Target, a NinB family recombinase from Enterobacterales (possibly a single domain of it): MSMNKDGIRLHKSNFYAIGQQIQPMLESGDCYRLIIKPWKDKRSLSQNSLLWMWNSDVASAVNHHSESKLTEEDLHEFLKDMFCPAKPVTVLGETKMVKSTKLLDTEEMTFYLRRIEVWCAERGIKLRIPANSEYHSKGHDHV

Starting antibody Fv: VH: EVQLQQSGPVLVKPGASVKISCKASGYTFTKHAIHWVRQSNGKSLEWIGRIHPEDDSISYKHNFKDKASLTVDKSSSTAYMELHSLTSEDSAVYYCARGKYEYWGQGTTLTVSS VL: QAVVTQESALTTSPGETVTLTCRSSTGAINRVNPANWVQEKPDHLFTGLIAGNTNRVPGVPARFSGSLIGDKAALTITGAQTEDEAIYFCALNQIIIIVFGGGTKLTVL

Co-folded model of the target and the binder:
């Protein structure tokens, strides 16, 4: 296993195997810095595309049934306010809580999309899930 | 000019089904959704659901999903609501209304009595 | 599971301005979650007054206006008349789902 620049996913199931791969590095007598951070997958482009497809689906449903003229951006802001976790952002030395889907990692985006899906199902709003979407093939698997 | 004409009052026994009609005139039927609303004793209004005649798409309030069935007949410009498994608690005046509640039917009184 | 709250009763006099309000328990009434205003007169006569927060239904007298005040929808009757004595309902559109308020009985004395 190479020690690539993007790090190695550490999990209970592979801890021993990772240790055995580190052992030869230590036999030279060299010292190393080990950095362990929580694992977060980078958000895929298919999640962002699905997000905007769903903003459009919701806008279309509302406009059809309520004779409104809402845009996908209107629904984006509404759904963010409802379901997007706020995250701290520091601007000019001040920290404020910001709701932005661009700040979500893959796991957080999956939860966000799941909440939208459930909320839409309660309202009879049909959401498209293209066959090639990672959301459909991987879903918010069993958790 | 816009008019929603509902079918007449209905008296039925518990367990029956009833179908209420709402005939629309004065506008293009397929361009506006039809909502169904009931008013029980005590003046409260309760939304039952809506149907859009263009594509027959339907939304129900969740507690009415098994109680009501909405349909339309485009050729007669008529919306229908069928109510199932009626109980005395379903006794109310039932209304159809267009789109944004601009225009309302005259109401259909439903009495469910043993 | 929104609760839409309206004043239960208001009293005004002919020529006065009165404002009825509508509030949602789950969030702001706004362009995305708009309110419609409906009038009920005796013998179950329902007519629409205001659609989409602010749009007067054709044929509705100009004394009726809709607005947003903070997070609430408002119906204002400028120069109330005796025939305006009625029950006024707020119908909130919560993204497809419709919730009615309990209605405000307006008395004009």
């Amino acid at each position: 296993m190479s020690m690539n620049k993007d790090g190695i996913r550490l999990h209970k199931s592979n801890f021993y195997a990772i240790g055995q791969q580190i052992q030869p590095m230590l036999e030279s007598g060299d010292c190393y810095r080990l950095i362990i951070k929580p694992w977060k997958d980078k958000r895929s482009l298919s999640q962002n595309s699905l997000l905007w497809m769903w903003n459009s689906d919701v806008a279309s449903a509302v406009n059809h049934h309520s004779e409104s003229k809402l845009t996908e951006e209107d629904l984006h802001e509404f759904l963010k306010d409802m379901f997007c976790p706020a995250k701290p952002v520091t601007v000019l030395g001040e920290t404020k809580m910001v709701k932005s889907t661009k700040l979500l990692d893959t796991e957080e985006m999956t939860f966000y999309l799941r909440r939208i899906e459930v909320w839409c199902a309660e309202r009879g709003i049909k959401l498209r899930i293209p066959a090639n979407s990672e959301y459909h093939s991987k879903g918010h698997d069993h958790v | 000019e816009v008019q929603l004409q509902q079918s007449g009052p209905v008296l039925v026994k518990p367990g029956a089904s009833v179908k209420i009609s709402c005939k629309a005139s004065g506008y293009t039927f397929t361009k506006h959704a039809i909502h169904w609303v009931r008013q029980s004793n005590g003046k409260s209004l309760e939304w039952i659901g809506r149907i859009h005649p263009e594509d027959d798409s339907i939304s129900y309030k969740h507690n009415f999903k098994d109680k009501a069935s909405l349909t339309v007949d485009k050729s007669s410009s008529t919306a229908y609501m069928e109510l199932h498994s009626l109980t005395s608690e379903d006794s109310a005046v039932y209304y159809c209304a267009r789109g944004k509640y601009e225009y309302w039917g005259q109401g259909t009184t439903l009495t469910v009595s043993s | 599971q929104a609760v839409v709250t309206q004043e239960s009763a208001l009293t005004t006099s002919p020529g006065e301005t009165v404002t009825l309000t509508c509030r949602s328990s789950t969030g702001a009434i706004n362009r995305v979650n708009p309110a419609n205003w409906v009038q009920e007169k005796p013998d179950h006569l329902f007519t629409g007054l205001i659609a989409g927060n602010t749009n007067r239904v054709p044929g509705v007298p100009a004394r009726f206006s809709g607005s947003l005040i903070g997070d609430k929808a408002a119906l204002t009757i400028t120069g109330a008349q005796t025939e305006d004595e009625a029950i006024y309902f707020c119908a909130l559109n919560q993204i497809i789902i419709i919730v009615f308020g309990g209605g405000t009985k307006l008395t004009v004395l």

The site comprises helical residues A61, V62, H64, H65, S66, D74, L75, F78, W119 and R123 and loop residues E67, S68, L70 and I125. Initially, VH CDR-H2 faces H64 and H65, CDR-H1 and CDR-H3 meet E67, and VL CDR-L1 reaches L70, D74 and F78. CDR-L3 covers a largely hydrophobic patch around V62 and W119.

Numbering is sequential along each chain. Antibody residues are marked VH or VL, and unmarked residues are the target's. All structures and binding outcomes here are computed rather than measured. Each round is compared with the template, the best design up to that point.

As a result of VH E54Q + VL I95L, round 1 loses predicted affinity. VH Q54 still rests against H64. VL L95 reaches L75 but leaves R123, and its backbone hydrogen bond moves from R123 to S66. VL I97 also loses R123, suggesting that leucine's different branching reseats CDR-L3.

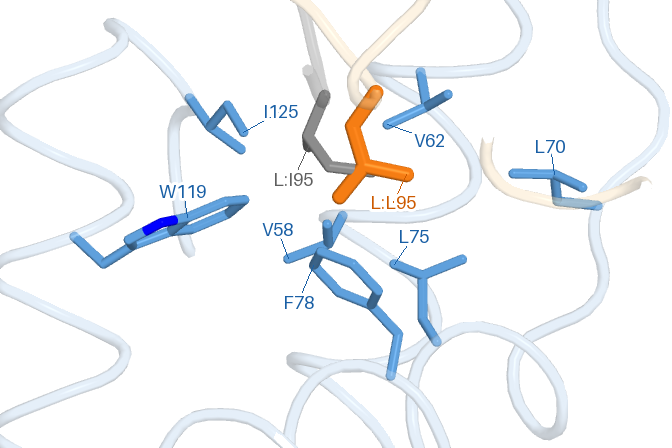
VL I95L near target V62, L75, F78 and W119, with the old side chain gray, the new one orange and target residues blue. Dashes in these pictures mark polar contacts in a single prediction; a bond that most other predictions lack is treated as absent in the text.

All told, the VH E54N + VH S57V + VL I95Y variant of round 2 is predicted to bind far more weakly. No reliable pose emerges, so its contacts cannot be read. Valine lacks the hydroxyl with which VH S57 could bond to H65, and tyrosine may be too bulky beside F78 and W119.

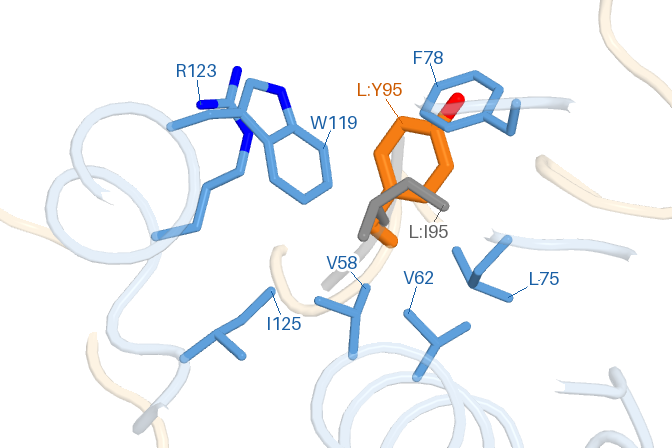
VL I95Y near target V62, F78, W119 and R123.

Round 3, VH D55Y + VH S59D + VL I96M: a much worse predicted binder. VH Y55 retains the hydrogen bond to H64, but VH H52 and VH E54 lose contact there, possibly displaced by the ring. VH D59 finds no steady partner. VL M96 keeps H65 while giving up A61, V62 and I125.

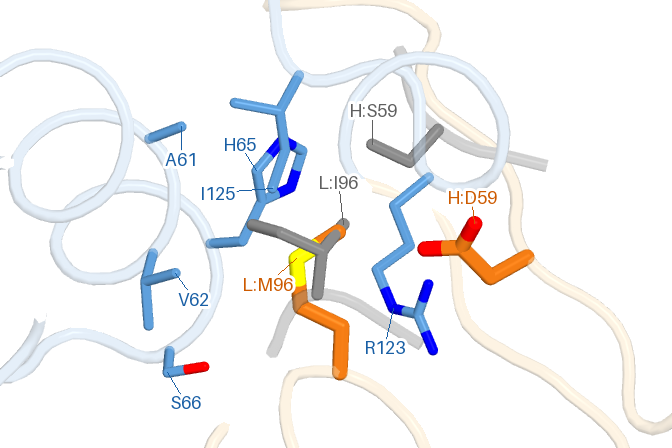
VL I96M and VH S59D near target A61, V62, H65 and I125.

For VH H32F + VH S59G + VL N33K in round 4, predicted binding is essentially level. VH F32 lies against E67 but cannot make the histidine's hydrogen bond. VL K33 meets F78, which asparagine only grazed, while VL I95 loses V62. These changes may cancel, and the starting design remains the template.

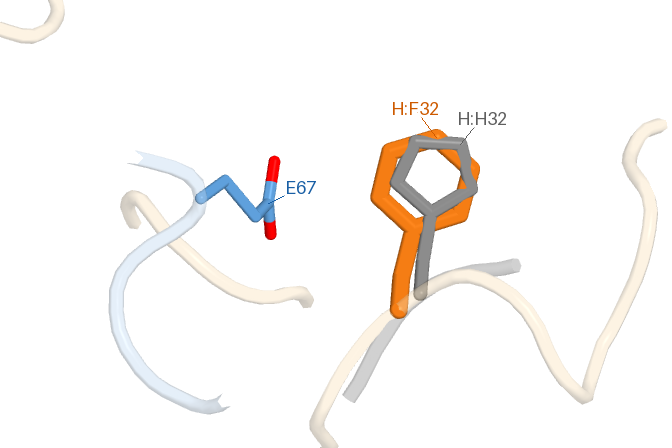
VH H32F beside target E67.

Introducing VL R31K + VL N33K + VL I96M in round 5 increases predicted affinity. VL K31 preserves the salt bridge to D74 and adds packing with L70 and D74, while VL K33 again meets F78. VL M96 trades A61 and V62 for R123 and a backbone hydrogen bond to H65. The VH A33 backbone now bonds to E67, although CDR-H2 loosens around H64. The lysines' long aliphatic stems plausibly suit this surface, but no replacement is isolated. This variant becomes the template.

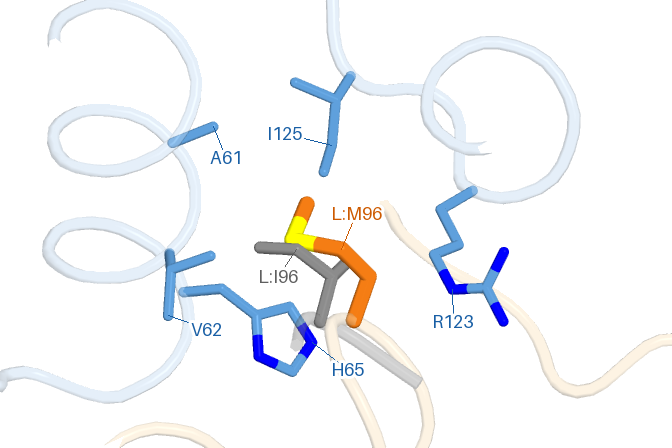
VL I96M near target H65, R123 and I125.

With VH A33G + VH E54K + VL M96L in round 6, predicted affinity is lost. VH G33 keeps the backbone bond to E67, while VH K54 loses a marginal contact with H64. VL L96 retains H65 and I125 but drops R123 and the backbone bond to H65, which may account for part of the decline.

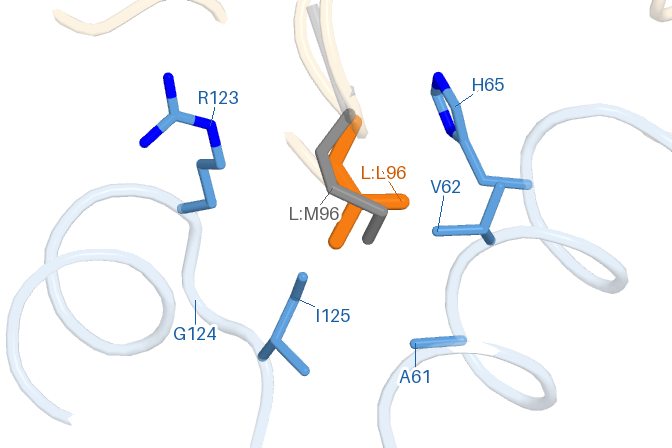
VL M96L near target H65, R123 and I125.

The round 7 variant, VH S57N + VH S59N + VL M96N, binds more weakly in the prediction. The hydrogen bond from VH position 57 shifts from H64 to H65. VL N96 bonds to H65 and the R123 backbone but gives up methionine's packing, including I125. Polar bonds may be a poor substitute for nonpolar cover here.

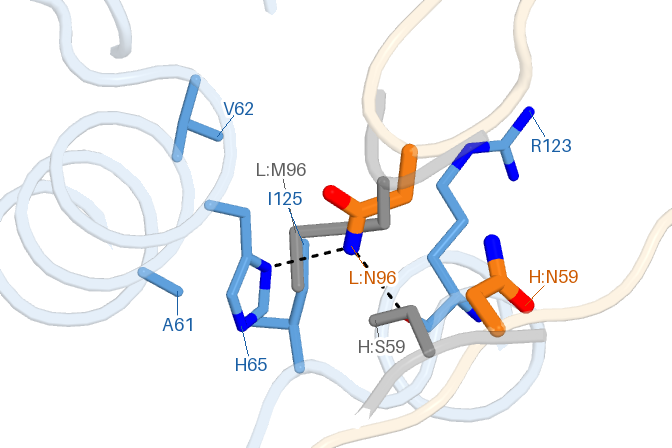
VL M96N and VH S59N near target H65, R123 and I125.

Round 8, VH E54R + VL N30Y: a far worse predicted binder. VH R54 gains a hydrogen bond to H64. VL Y30 lies against F78 and bonds to D81, where asparagine merely brushed F78. These added contacts do not explain the result.

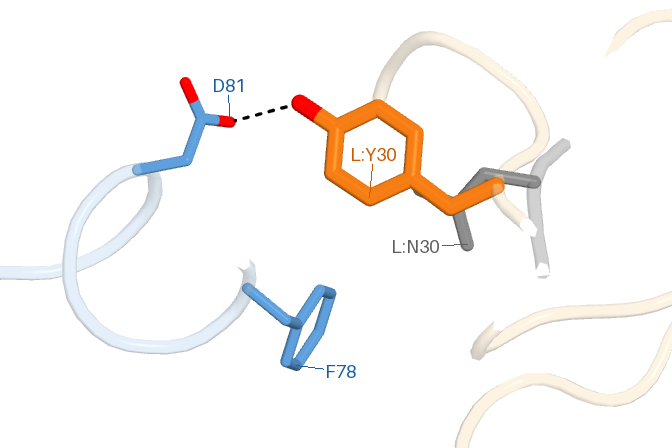
VL N30Y near target F78 and D81.

For VH G99I + VL N30L in round 9, predicted binding moves sharply downward. VH I99 adds contact with S66 and E67, VL L30 meets F78, and VH E102 no longer sits near the like-charged E67. Again the contacts offer no explanation, though replacing glycine with a branched residue could strain CDR-H3.

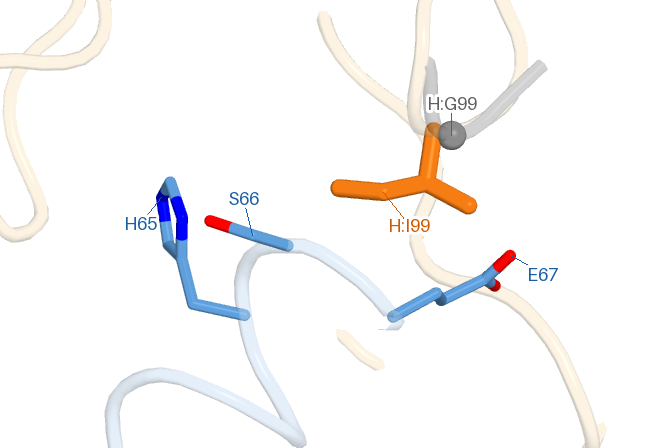
VH G99I near target S66 and E67.

Introducing VH D55I + VL I95F in round 10 greatly decreases predicted affinity, leaving no dependable pose. Isoleucine cannot reproduce the hydrogen bond from VH D55 to H64. As in round 2, an aromatic ring at VL position 95 may crowd F78, W119 and R123.

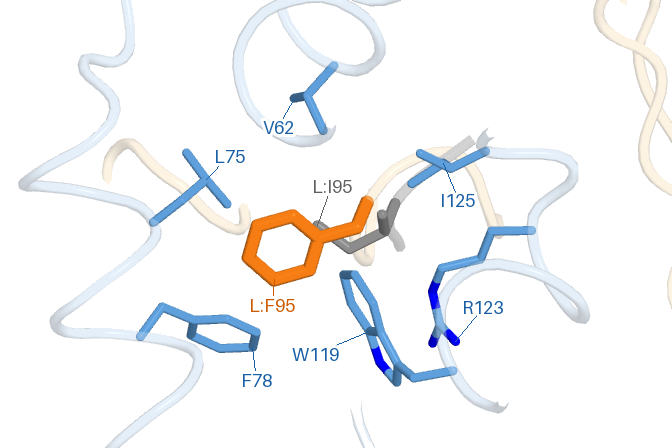
VL I95F near target F78, W119 and R123.

As a result of VH R50K + VL K31E, round 11 gives up predicted affinity. VH K50 still touches H65 but lacks the arginine's hydrogen bond. VL E31 forfeits the salt bridge to D74 and only skims L70, as expected for an acid facing another acid.

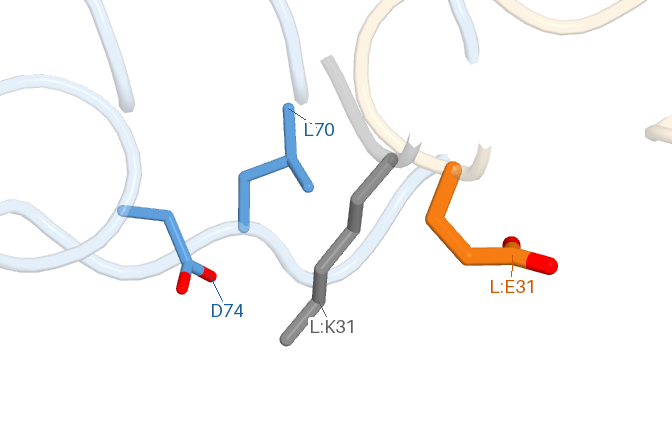
VL K31E near target L70 and D74.

All told, VL N93H + VL I98V in round 12 is predicted to bind more strongly. VL H93 exchanges a hydrogen bond to S66 for packing against it, and the smaller VL V98 withdraws somewhat from H65. Meanwhile VL I95 regains V62 and VL M96 reaches A61, suggesting that CDR-L3 settles better against the helix. Both replacements enter the template.

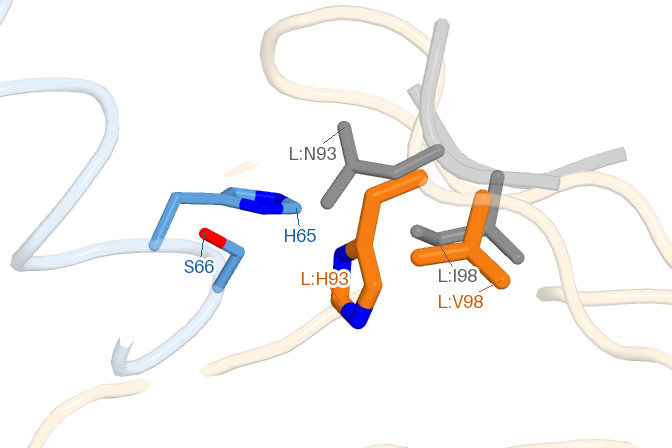
VL N93H and VL I98V near target H65 and S66.

Round 13, VH A33G + VH K100R + VL N55D: a better predicted binder. VH G33 preserves the backbone bond to E67, and VH R100 lies against that acid as lysine did. VL position 55 has no steady target contact before or after, and VL M96 loses R123. The contacts leave the gain unexplained, but all three replacements are carried forward.

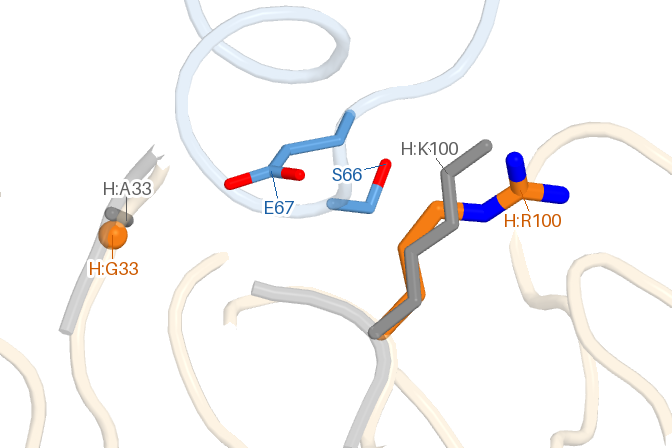
VH K100R and VH A33G near target S66 and E67.

For VL M96L + VL I97T in round 14, predicted binding stays about the same, and the template stands. VL L96 keeps H65 and I125 and adds V62. Unlike in round 6, it also retains the backbone bond to H65. VL position 97 only grazes H65 with either side chain.

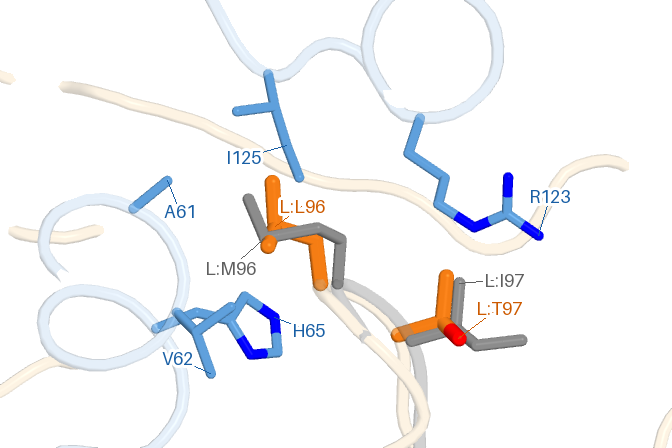
VL M96L and VL I97T near target V62, H65 and I125.

Introducing VH R50L + VL V98P in round 15 lowers predicted affinity. VH L50 keeps H65 but loses both packing with H64 and the hydrogen bond to its backbone. VL P98 moves closer to H65, while VL I95 loses V62. As in round 11, removing the arginine's polar bond may contribute.

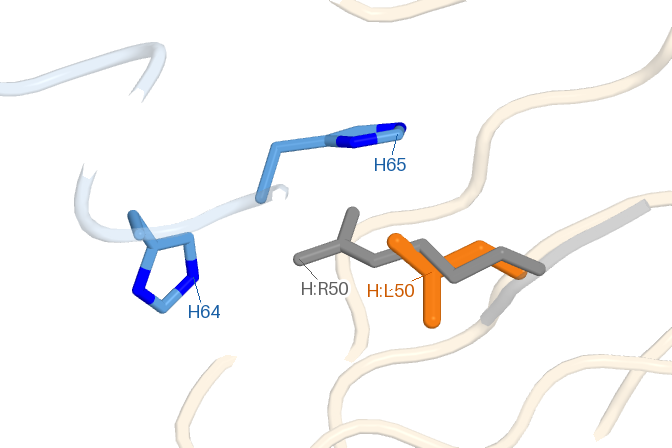
VH R50L near target H64 and H65.

The best design is that of round 13, carrying VH A33G + VH K100R + VL R31K + VL N33K + VL N55D + VL N93H + VL I96M + VL I98V. It is predicted to bind far better than the start, with a confidently modelled interface.

Final sequence: VH: EVQLQQSGPVLVKPGASVKISCKASGYTFTKHGIHWVRQSNGKSLEWIGRIHPEDDSISYKHNFKDKASLTVDKSSSTAYMELHSLTSEDSAVYYCARGRYEYWGQGTTLTVSS VL: QAVVTQESALTTSPGETVTLTCRSSTGAINKVKPANWVQEKPDHLFTGLIAGNTDRVPGVPARFSGSLIGDKAALTITGAQTEDEAIYFCALHQIMIVVFGGGTKLTVL

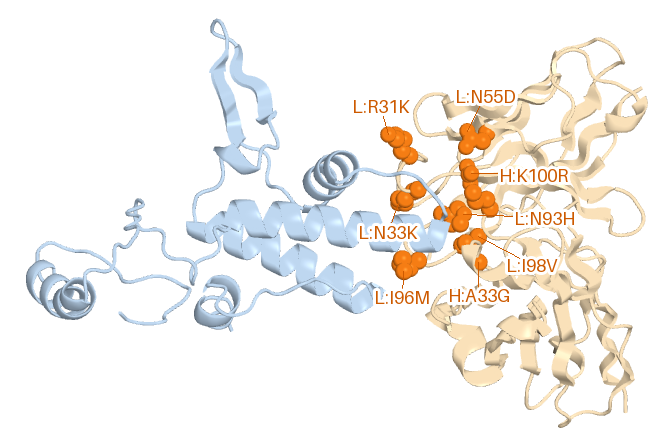
The final complex, with the target pale blue, the antibody pale orange and side chains that differ from the start as orange spheres.

Because replacements are always combined, preferences at single positions remain inferences. The predictions favor an aliphatic CDR-L3, with VL I95 against V62, F78, W119 and R123, and VL M96 or leucine over H65 and I125, alongside VL H93 and VL V98. In CDR-L1 they favor a positive charge facing D74, supplied by VL K31, with VL V32 and VL K33 covering F78. H64 and H65 suit hydrogen-bonding partners, notably VH R50 and VH D55. E67 is held by VH H32, the VH G33 backbone and the basic VH R100.

The predictions argue against aromatic rings at VL 95, a small polar residue at VL 96, an acid at VL 31 and replacement of VH R50, VH E54 or VH D55. They also disfavor larger side chains at VL 30 and VH 99, even when these add contacts.